Interviewer: The starting design is a nanobody against an Actinomycetes protein with a putative MazG NTP pyrophosphohydrolase catalytic core.

Target: MPDPEADWLDEVERLAAGAIARFPRHNEIFHLVSRLAEETGEVAQQVNHLEGMGLKRDRHGEPDVGDLTKEVLDVVRCAVTIAMHYGCVDDLRELTSQKLASYRREGWVN

Nanobody: QVQLQESGGGLVQAGGSLRLSCAASGRIFSLLYAGWYRQAPGKEREFVATIFSEELIVYADSVKGRFTISRDNAKNTVYLQMNSLKPEDTAVYYCAARLLIKSPRNENTFLSELYWGQGTQVTVSS

Predicted complex (target, then binder):
């Protein structure tokens, strides 16, 4: 069984909470939407790098999935922060559970 | 008219306790999260504590174990219990809350806004 402390959405919410608490004026809703767009672009940049499109000219190392992972986490954190600004993180958790149950009934997942 | 009002500040000796309150009033649909910030003379405002839920509270390292933030959703009020106060805790304490309110332009829509109180003085003497 997974560790009871391994609720990943709770951990993402905690990361977002830390930033909101320390930088409340930098987390206005339209700024968050702009940041989400920026982070999505950085994910696209990392995917292009990994796929060899616009590959580094003289990088000392190869493309790193860890860099993609960091940008994906930033996208998720931004999305969760927006949900926190409308009080719907619990709804997000419930909606996820409902969709999983539906997919299981349809045989798309186990 | 939405407002945040702090209360409970004052003068206390080192080692003492104070409880600050921050009441949100006006046409509020929901208090989403709230926190306390403080500013000492000649210093920048610093984070103290923020409560999102009973299970998600963030504290500054300097106050962990001494301060407890809590909220009463029925009263739209946030509290800061400050124990084991030190002279370095002397500051003006500001409440900040993100409130969900009905849009003045369209009663069927909501705005999510961050509001600040005017501050309450806490003075801790040696």

How does it sit?

Designer: Every structure and binding effect here is computed, not measured. Numbering runs sequentially along each chain, with no antibody scheme. The binder's CDR2 loop lies against a target helix bearing Ala17, Ile20 and Ala21, while framework aromatics cover target Ala21, Arg22 and Pro24. CDR1 and CDR3 meet target His85 and Tyr86, and binder Arg98 pairs with target Glu28.

Interviewer: Each step alters the parent, the best binder so far. With tryptophan in place of Phe52 and glutamine in place of Glu55, does binding drop?

Designer: Yes, predicted binding drops sharply. Phe52 nestles against target Ala17, Ile20 and Met84, and Glu55's backbone hydrogen-bonds to target Arg14. The variant has no reliable placement; perhaps tryptophan is too large.

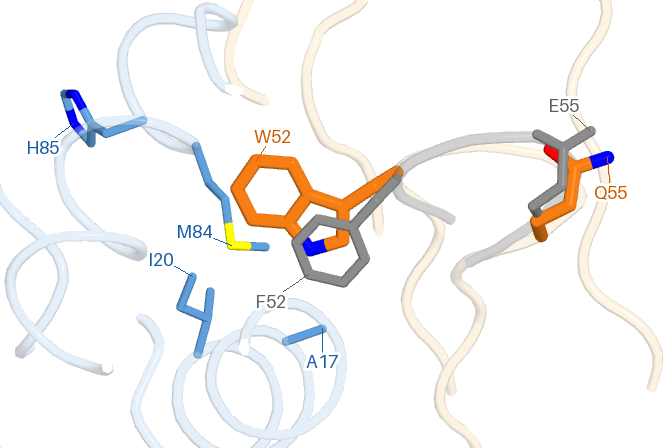
The swaps to Trp52 and Gln55 with target Ala17, Ile20, Met84 and His85, showing old side chains gray, new ones orange and the target blue. These views use one predicted model apiece and draw its polar contacts as dashes; the text counts only contacts that most of the models share.

Interviewer: Are arginine in place of Ser30 and proline in place of Leu32 favourable?

Designer: Yes, the prediction is favourable, and both carry forward. Where serine has no lasting contact, arginine hydrogen-bonds to the backbone of target Tyr86 and Gly87 and forms a salt bridge with Asp91. Proline retains leucine's contacts with target His85 and Tyr86, adding Gly87. Positive charge plausibly suits this helix end and its acidic neighbour.

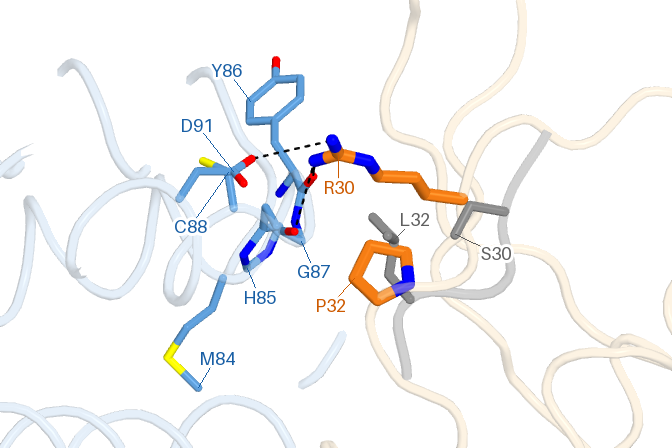
The swaps to Arg30 and Pro32 beside target His85, Tyr86, Gly87 and Asp91.

Interviewer: Asparagine in place of Ser53 and phenylalanine in place of Leu114: tighter, looser or the same?

Designer: Much looser, as modelled. Ser53 has no steady partner, while Leu114 rests on target Pro24. The variant's position is uncertain, so contacts cannot explain the loss.

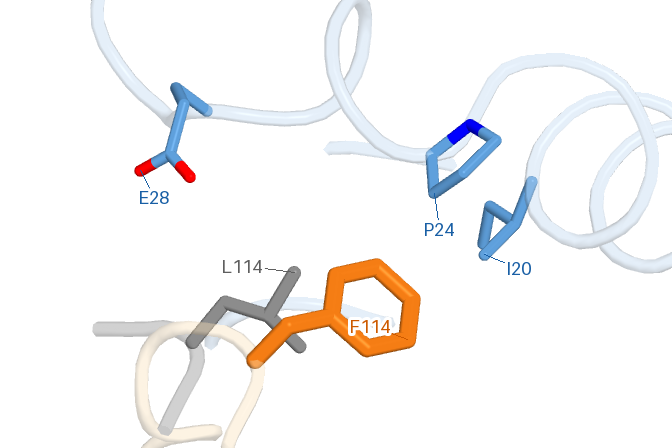
The swap to Phe114 near target Ile20, Pro24 and Glu28.

Interviewer: Is binding impaired by lysine in place of Glu113, again with phenylalanine in place of Leu114?

Designer: No, it is predicted to be preserved, and the parent stays. Position 113 remains unengaged, and phenylalanine also covers target Pro24, so the ring itself seems tolerable. Target Arg25 loses both the nearby like charge of binder Arg45 and packing from binder Trp116.

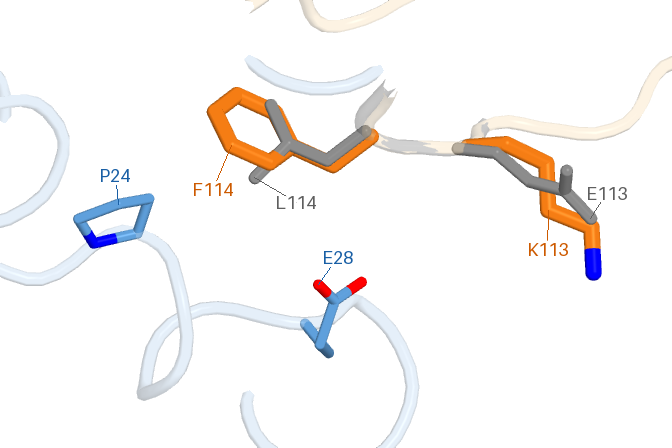
The swaps to Lys113 and Phe114 with target Pro24 and Glu28.

Interviewer: Briefly: leucine in place of Arg30, isoleucine in place of Phe52, and binding?

Designer: They severely impair predicted binding, leaving no dependable pose. Leucine cannot reproduce arginine's polar bonds, and isoleucine may fit the target helix less well than a flat ring.

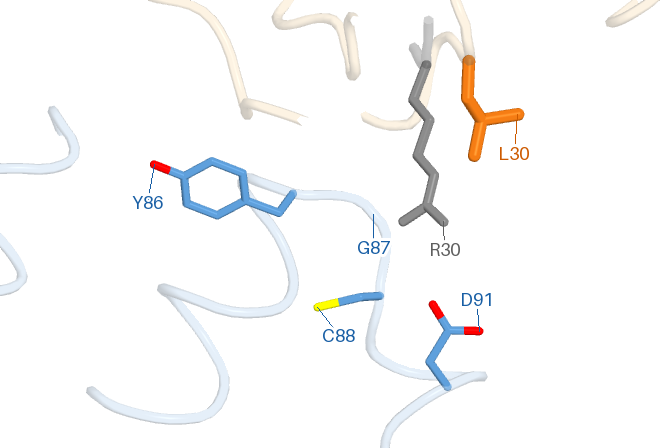
The swap to Leu30, overlaid on the parent's pose, near target Tyr86, Gly87 and Asp91.

Interviewer: Is valine in place of Pro32, with aspartate in place of Ser103, worth synthesizing?

Designer: No, it is expected to bind worse. Valine keeps target His85 but loses Tyr86 and Gly87, and binder Arg30's salt bridge disappears amid other contact shifts. Position 103 stays uninvolved. Proline's rigidity may help position CDR1.

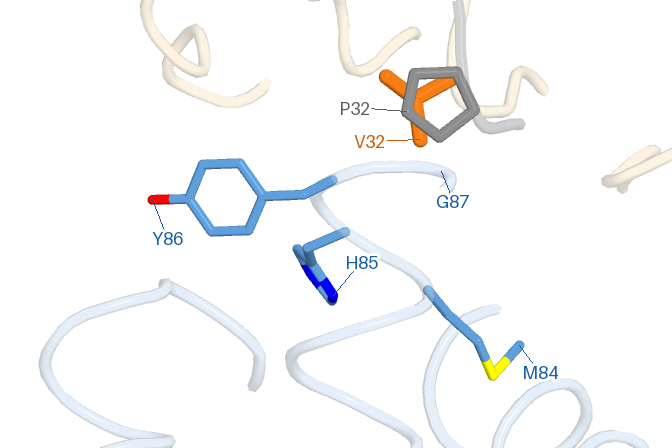
The swap to Val32 near target His85, Tyr86 and Gly87.

Interviewer: Judge tyrosine in place of Leu56 and threonine in place of Val58: does binding drop?

Designer: Yes, steeply in the prediction, with no settled placement. Leu56 lies along target Glu13, Arg14 and Ala17; Val58 covers target Ala17 and Ala21. Extra bulk or polarity may disrupt this fit.

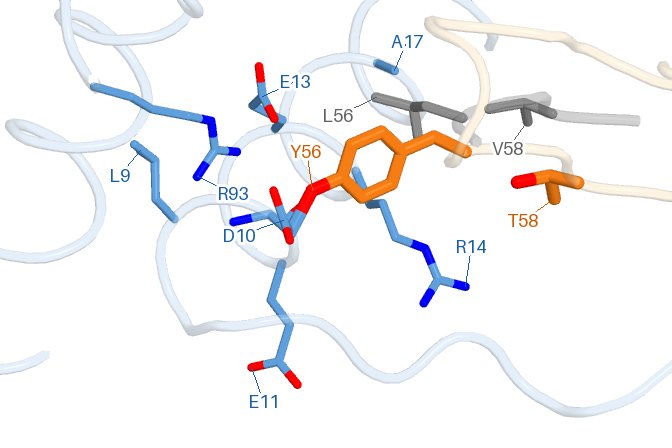
The swaps to Tyr56 and Thr58 with target Glu13, Arg14 and Ala17.

Interviewer: Are glycine in place of Thr109 and lysine in place of Glu113 favourable?

Designer: The prediction is neutral, so the parent stays. Neither position holds the target before or after.

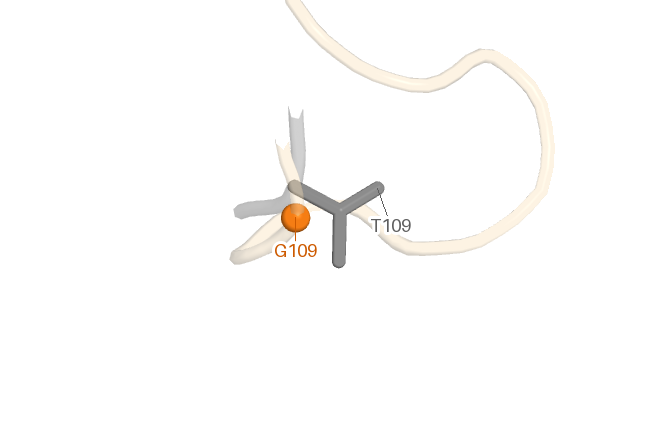
The swap to Gly109, with no target residue close enough to draw.

Interviewer: Your verdict on tyrosine in place of Leu56 with glutamine in place of Val58?

Designer: Far looser by prediction, again without a trustworthy pose. The same helix contacts are at stake. Both steps combine tyrosine with a polar residue at 58, so neither isolates the cause.

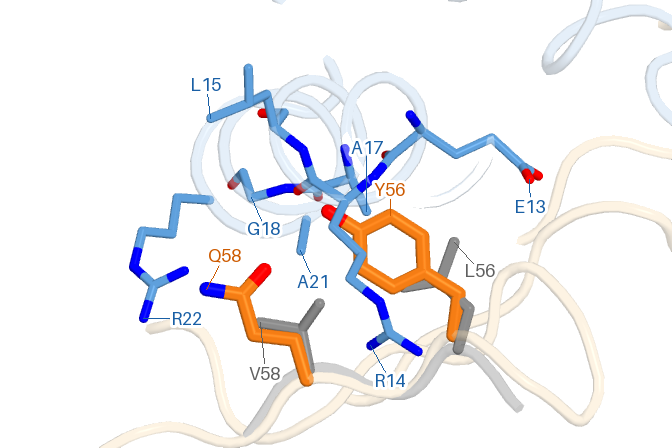
The swaps to Tyr56 and Gln58, overlaid on the parent's pose, along target Arg14, Ala17 and Ala21.

Interviewer: Do asparagine in place of Thr50, aspartate in place of Ser112 and arginine in place of Leu114 impair binding?

Designer: Yes, heavily, as computed, and no clear arrangement emerges. The original residues meet target Ala21, His85 with Tyr86, and Pro24, respectively. New charges may be costly to bury there.

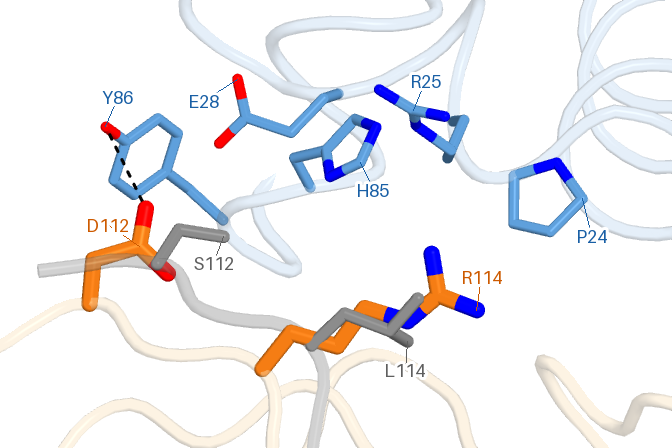
The swaps to Asp112 and Arg114 with target Pro24, Arg25, His85 and Tyr86.

Interviewer: Briefly: aspartate in place of Glu55, proline in place of Leu100 and valine in place of Ser112?

Designer: They greatly impair modelled binding and leave the pose unresolved. Valine lacks serine's hydroxyl for bonding to target His85's backbone, and proline may sacrifice leucine's packing against target Tyr86. Position 55's bond to target Arg14 could also suffer.

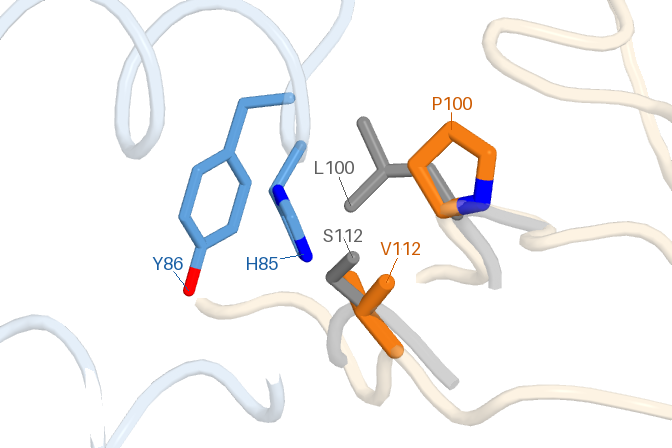
The swaps to Pro100 and Val112, overlaid on the parent's pose, beside target His85 and Tyr86.

Interviewer: Are tyrosine in place of Pro32, tryptophan in place of Leu56 and glutamine in place of Arg98 worth making?

Designer: No, predicted binding is far worse, with no convincing fit. Glutamine cannot keep Arg98's salt bridge to target Glu28, and the rings may crowd the patches around target Tyr86 and Ala17.

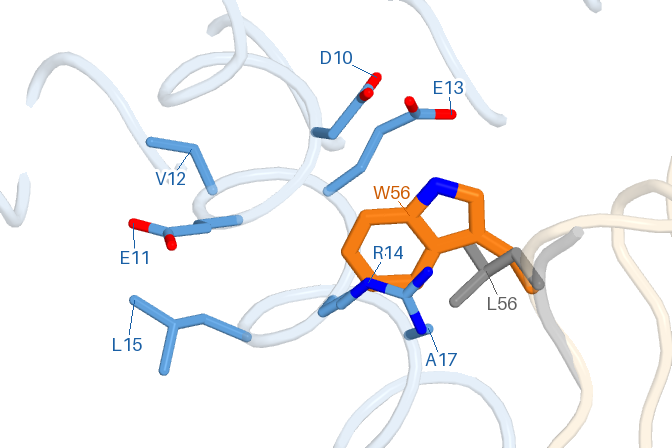
The swap to Trp56, overlaid on the parent's pose, near target Glu13, Arg14 and Ala17.

Interviewer: With lysine in place of Arg30 and glutamine in place of Ser112, does binding drop?

Designer: No, it holds steady in the model, and the parent stays. Lysine retains only the backbone bond to target Gly87. Glutamine touches target Tyr86 but loses the bond to His85. The salt bridge to target Asp91 therefore looks dispensable.

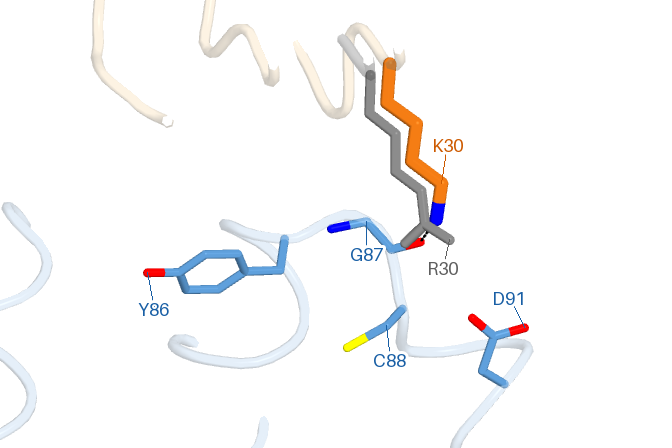
The swap to Lys30 near target Tyr86, Gly87 and Asp91.

Interviewer: Are asparagine in place of Ser53 and threonine in place of Glu54 favourable?

Designer: Yes, predicted binding improves, and both join the parent. Neither old residue has a steady contact. Asparagine now hydrogen-bonds to target Gly87's backbone; threonine bonds to target Glu13 and touches Val89, though binder Tyr33 and Glu55 lose hydrogen bonds. Removing negative charge near target Glu13 may help. Asparagine also features in an earlier losing step, so context seems to matter.

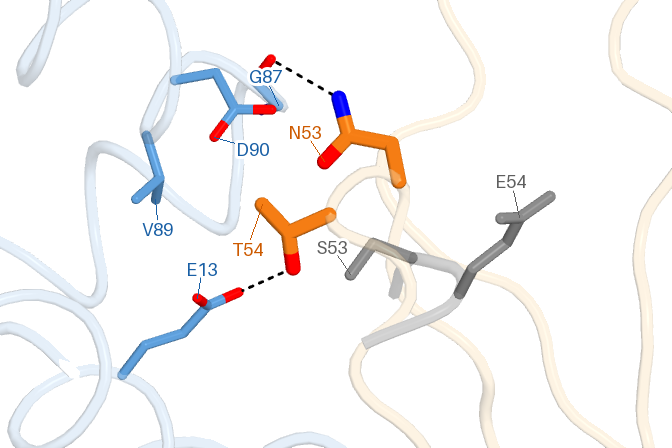
The swaps to Asn53 and Thr54 near target Glu13, Gly87 and Val89, with the old binder overlaid on the new pose.

Interviewer: Your verdict on arginine in place of Pro32, leucine in place of Tyr33 and methionine in place of Tyr59?

Designer: Much looser, as computed, with placement in doubt. Pro32 fits against target His85 through Gly87, Tyr33 meets target Ile20, and Tyr59 only grazes target Arg22. Disturbed CDR1 packing is a plausible cause.

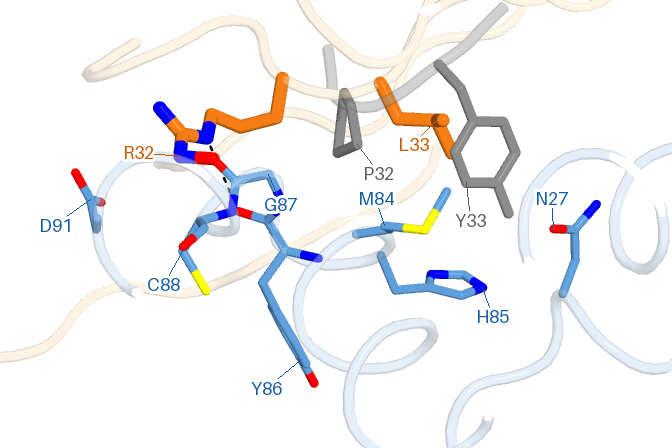
The swaps to Arg32 and Leu33 with target Asn27, His85, Tyr86 and Gly87.

Interviewer: Do threonine in place of Pro32, tryptophan in place of Val58 and tyrosine in place of Leu114 impair binding?

Designer: Yes, the predicted loss is large, and no pose is credible. All three alter packing sites, at target Tyr86, Ala17 and Pro24 respectively. Tryptophan may overfill valine's space.

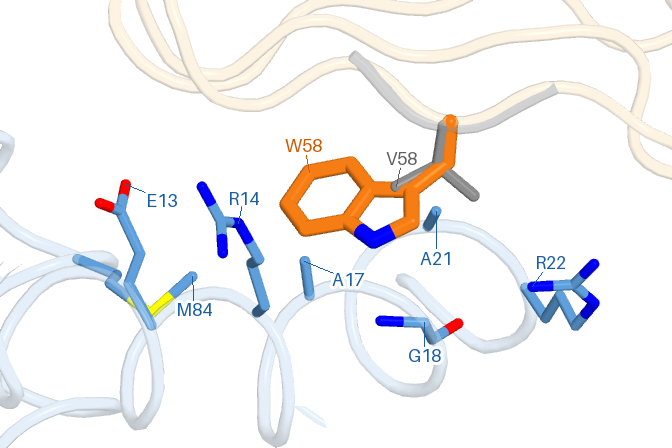
The swap to Trp58, overlaid on the parent's pose, near target Ala17, Gly18 and Ala21.

Interviewer: Briefly: threonine in place of Ile101, isoleucine in place of Phe110 and lysine in place of Glu113?

Designer: They improve predicted binding and all carry forward. None steadily touches the target before or after. Binder Tyr33 gains packing and a hydrogen bond with target Asn27, suggesting an indirect effect that the contacts cannot trace to one swap.

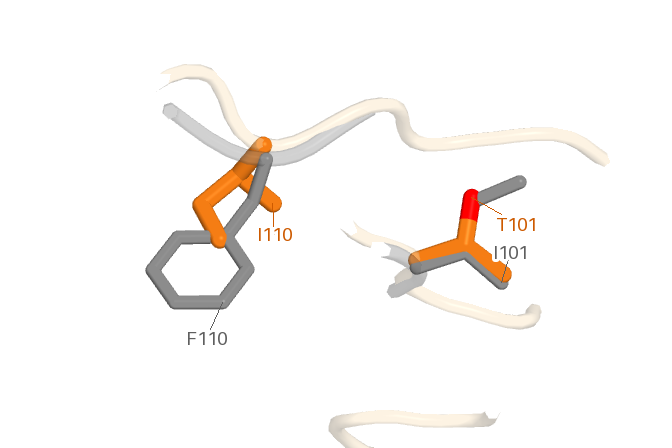
The swaps to Thr101 and Ile110, with no target residue close enough to draw.

Interviewer: Is leucine in place of Thr50, with serine in place of Asn53, worth synthesizing?

Designer: No, expect weaker binding. Leucine adds target Ile20 to the Ala21 contact, but serine merely brushes target Gly87, losing the hydrogen bond. Binder Tyr33 also shifts from target Asn27 to His85. Asparagine's longer reach may matter.

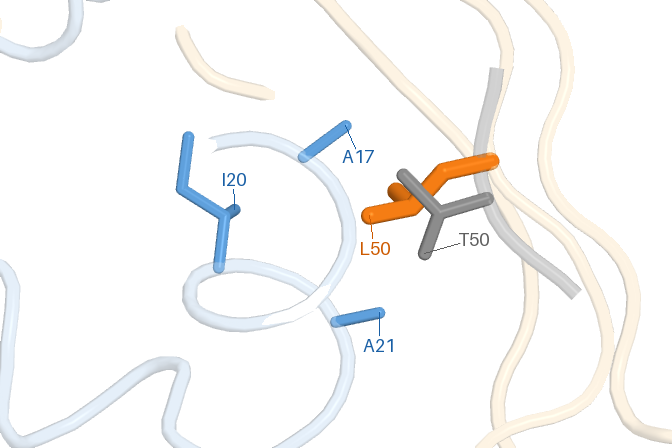
The swap to Leu50 near target Ala17, Ile20 and Ala21.

Interviewer: With isoleucine in place of Phe29 and proline in place of Thr54, does binding drop?

Designer: Yes, modelled binding drops. Position 29 remains unengaged, while proline loses target Glu13 and Val89. Binder Asn53 releases target Gly87, and binder Arg30 loses its bond to target Tyr86. Proline lacks threonine's hydroxyl and may distort the loop.

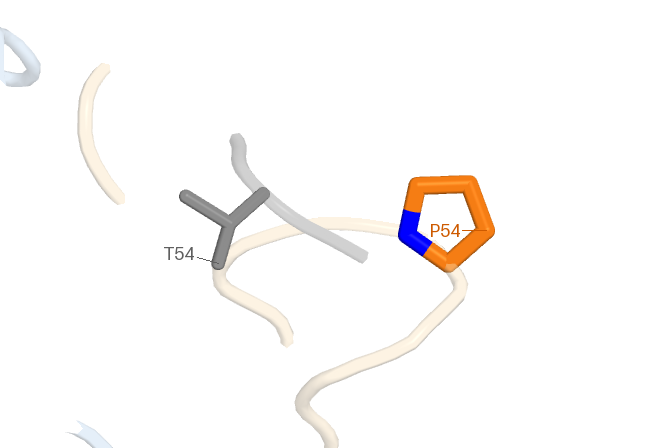
The swap to Pro54, with the old binder overlaid on the new pose and no target residue close enough to draw.

Interviewer: Which design is best overall?

Designer: The one carrying Arg30, Pro32, Asn53, Thr54, Thr101, Ile110 and Lys113. It is predicted to bind far better than the start, with a confidently modelled interface.

Its sequence: QVQLQESGGGLVQAGGSLRLSCAASGRIFRLPYAGWYRQAPGKEREFVATIFNTELIVYADSVKGRFTISRDNAKNTVYLQMNSLKPEDTAVYYCAARLLTKSPRNENTILSKLYWGQGTQVTVSS

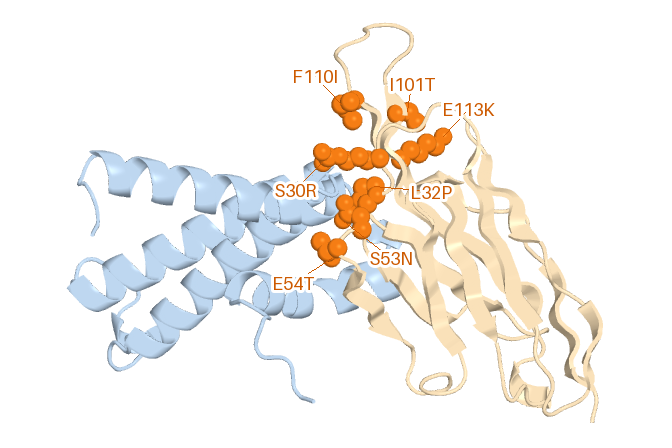
The final complex, with the target pale blue, the binder pale orange and changed side chains as orange spheres.

Interviewer: What does this target want from a binder?

Designer: The predictions favour close, mostly nonpolar packing on the target's Ala17 to Ala21 stretch, from binder Thr50, Phe52, Leu56 and Val58, flanked by Tyr37 and Phe47. Target Pro24 accepts leucine or phenylalanine at binder 114, and target Glu28 pairs with binder Arg98.

Around target Gly87, they favour a long, positive hydrogen-bond donor at binder 30, proline at 32 and asparagine at 53, with threonine at 54 reaching target Glu13. Binder Tyr33 adds a bond to target Asn27.

They lean against larger rings at binder 52, 56 or 58, polar residues at 58, charges at 112 and 114, and proline at 54. Those cautions come from combined swaps, so each remains an inference.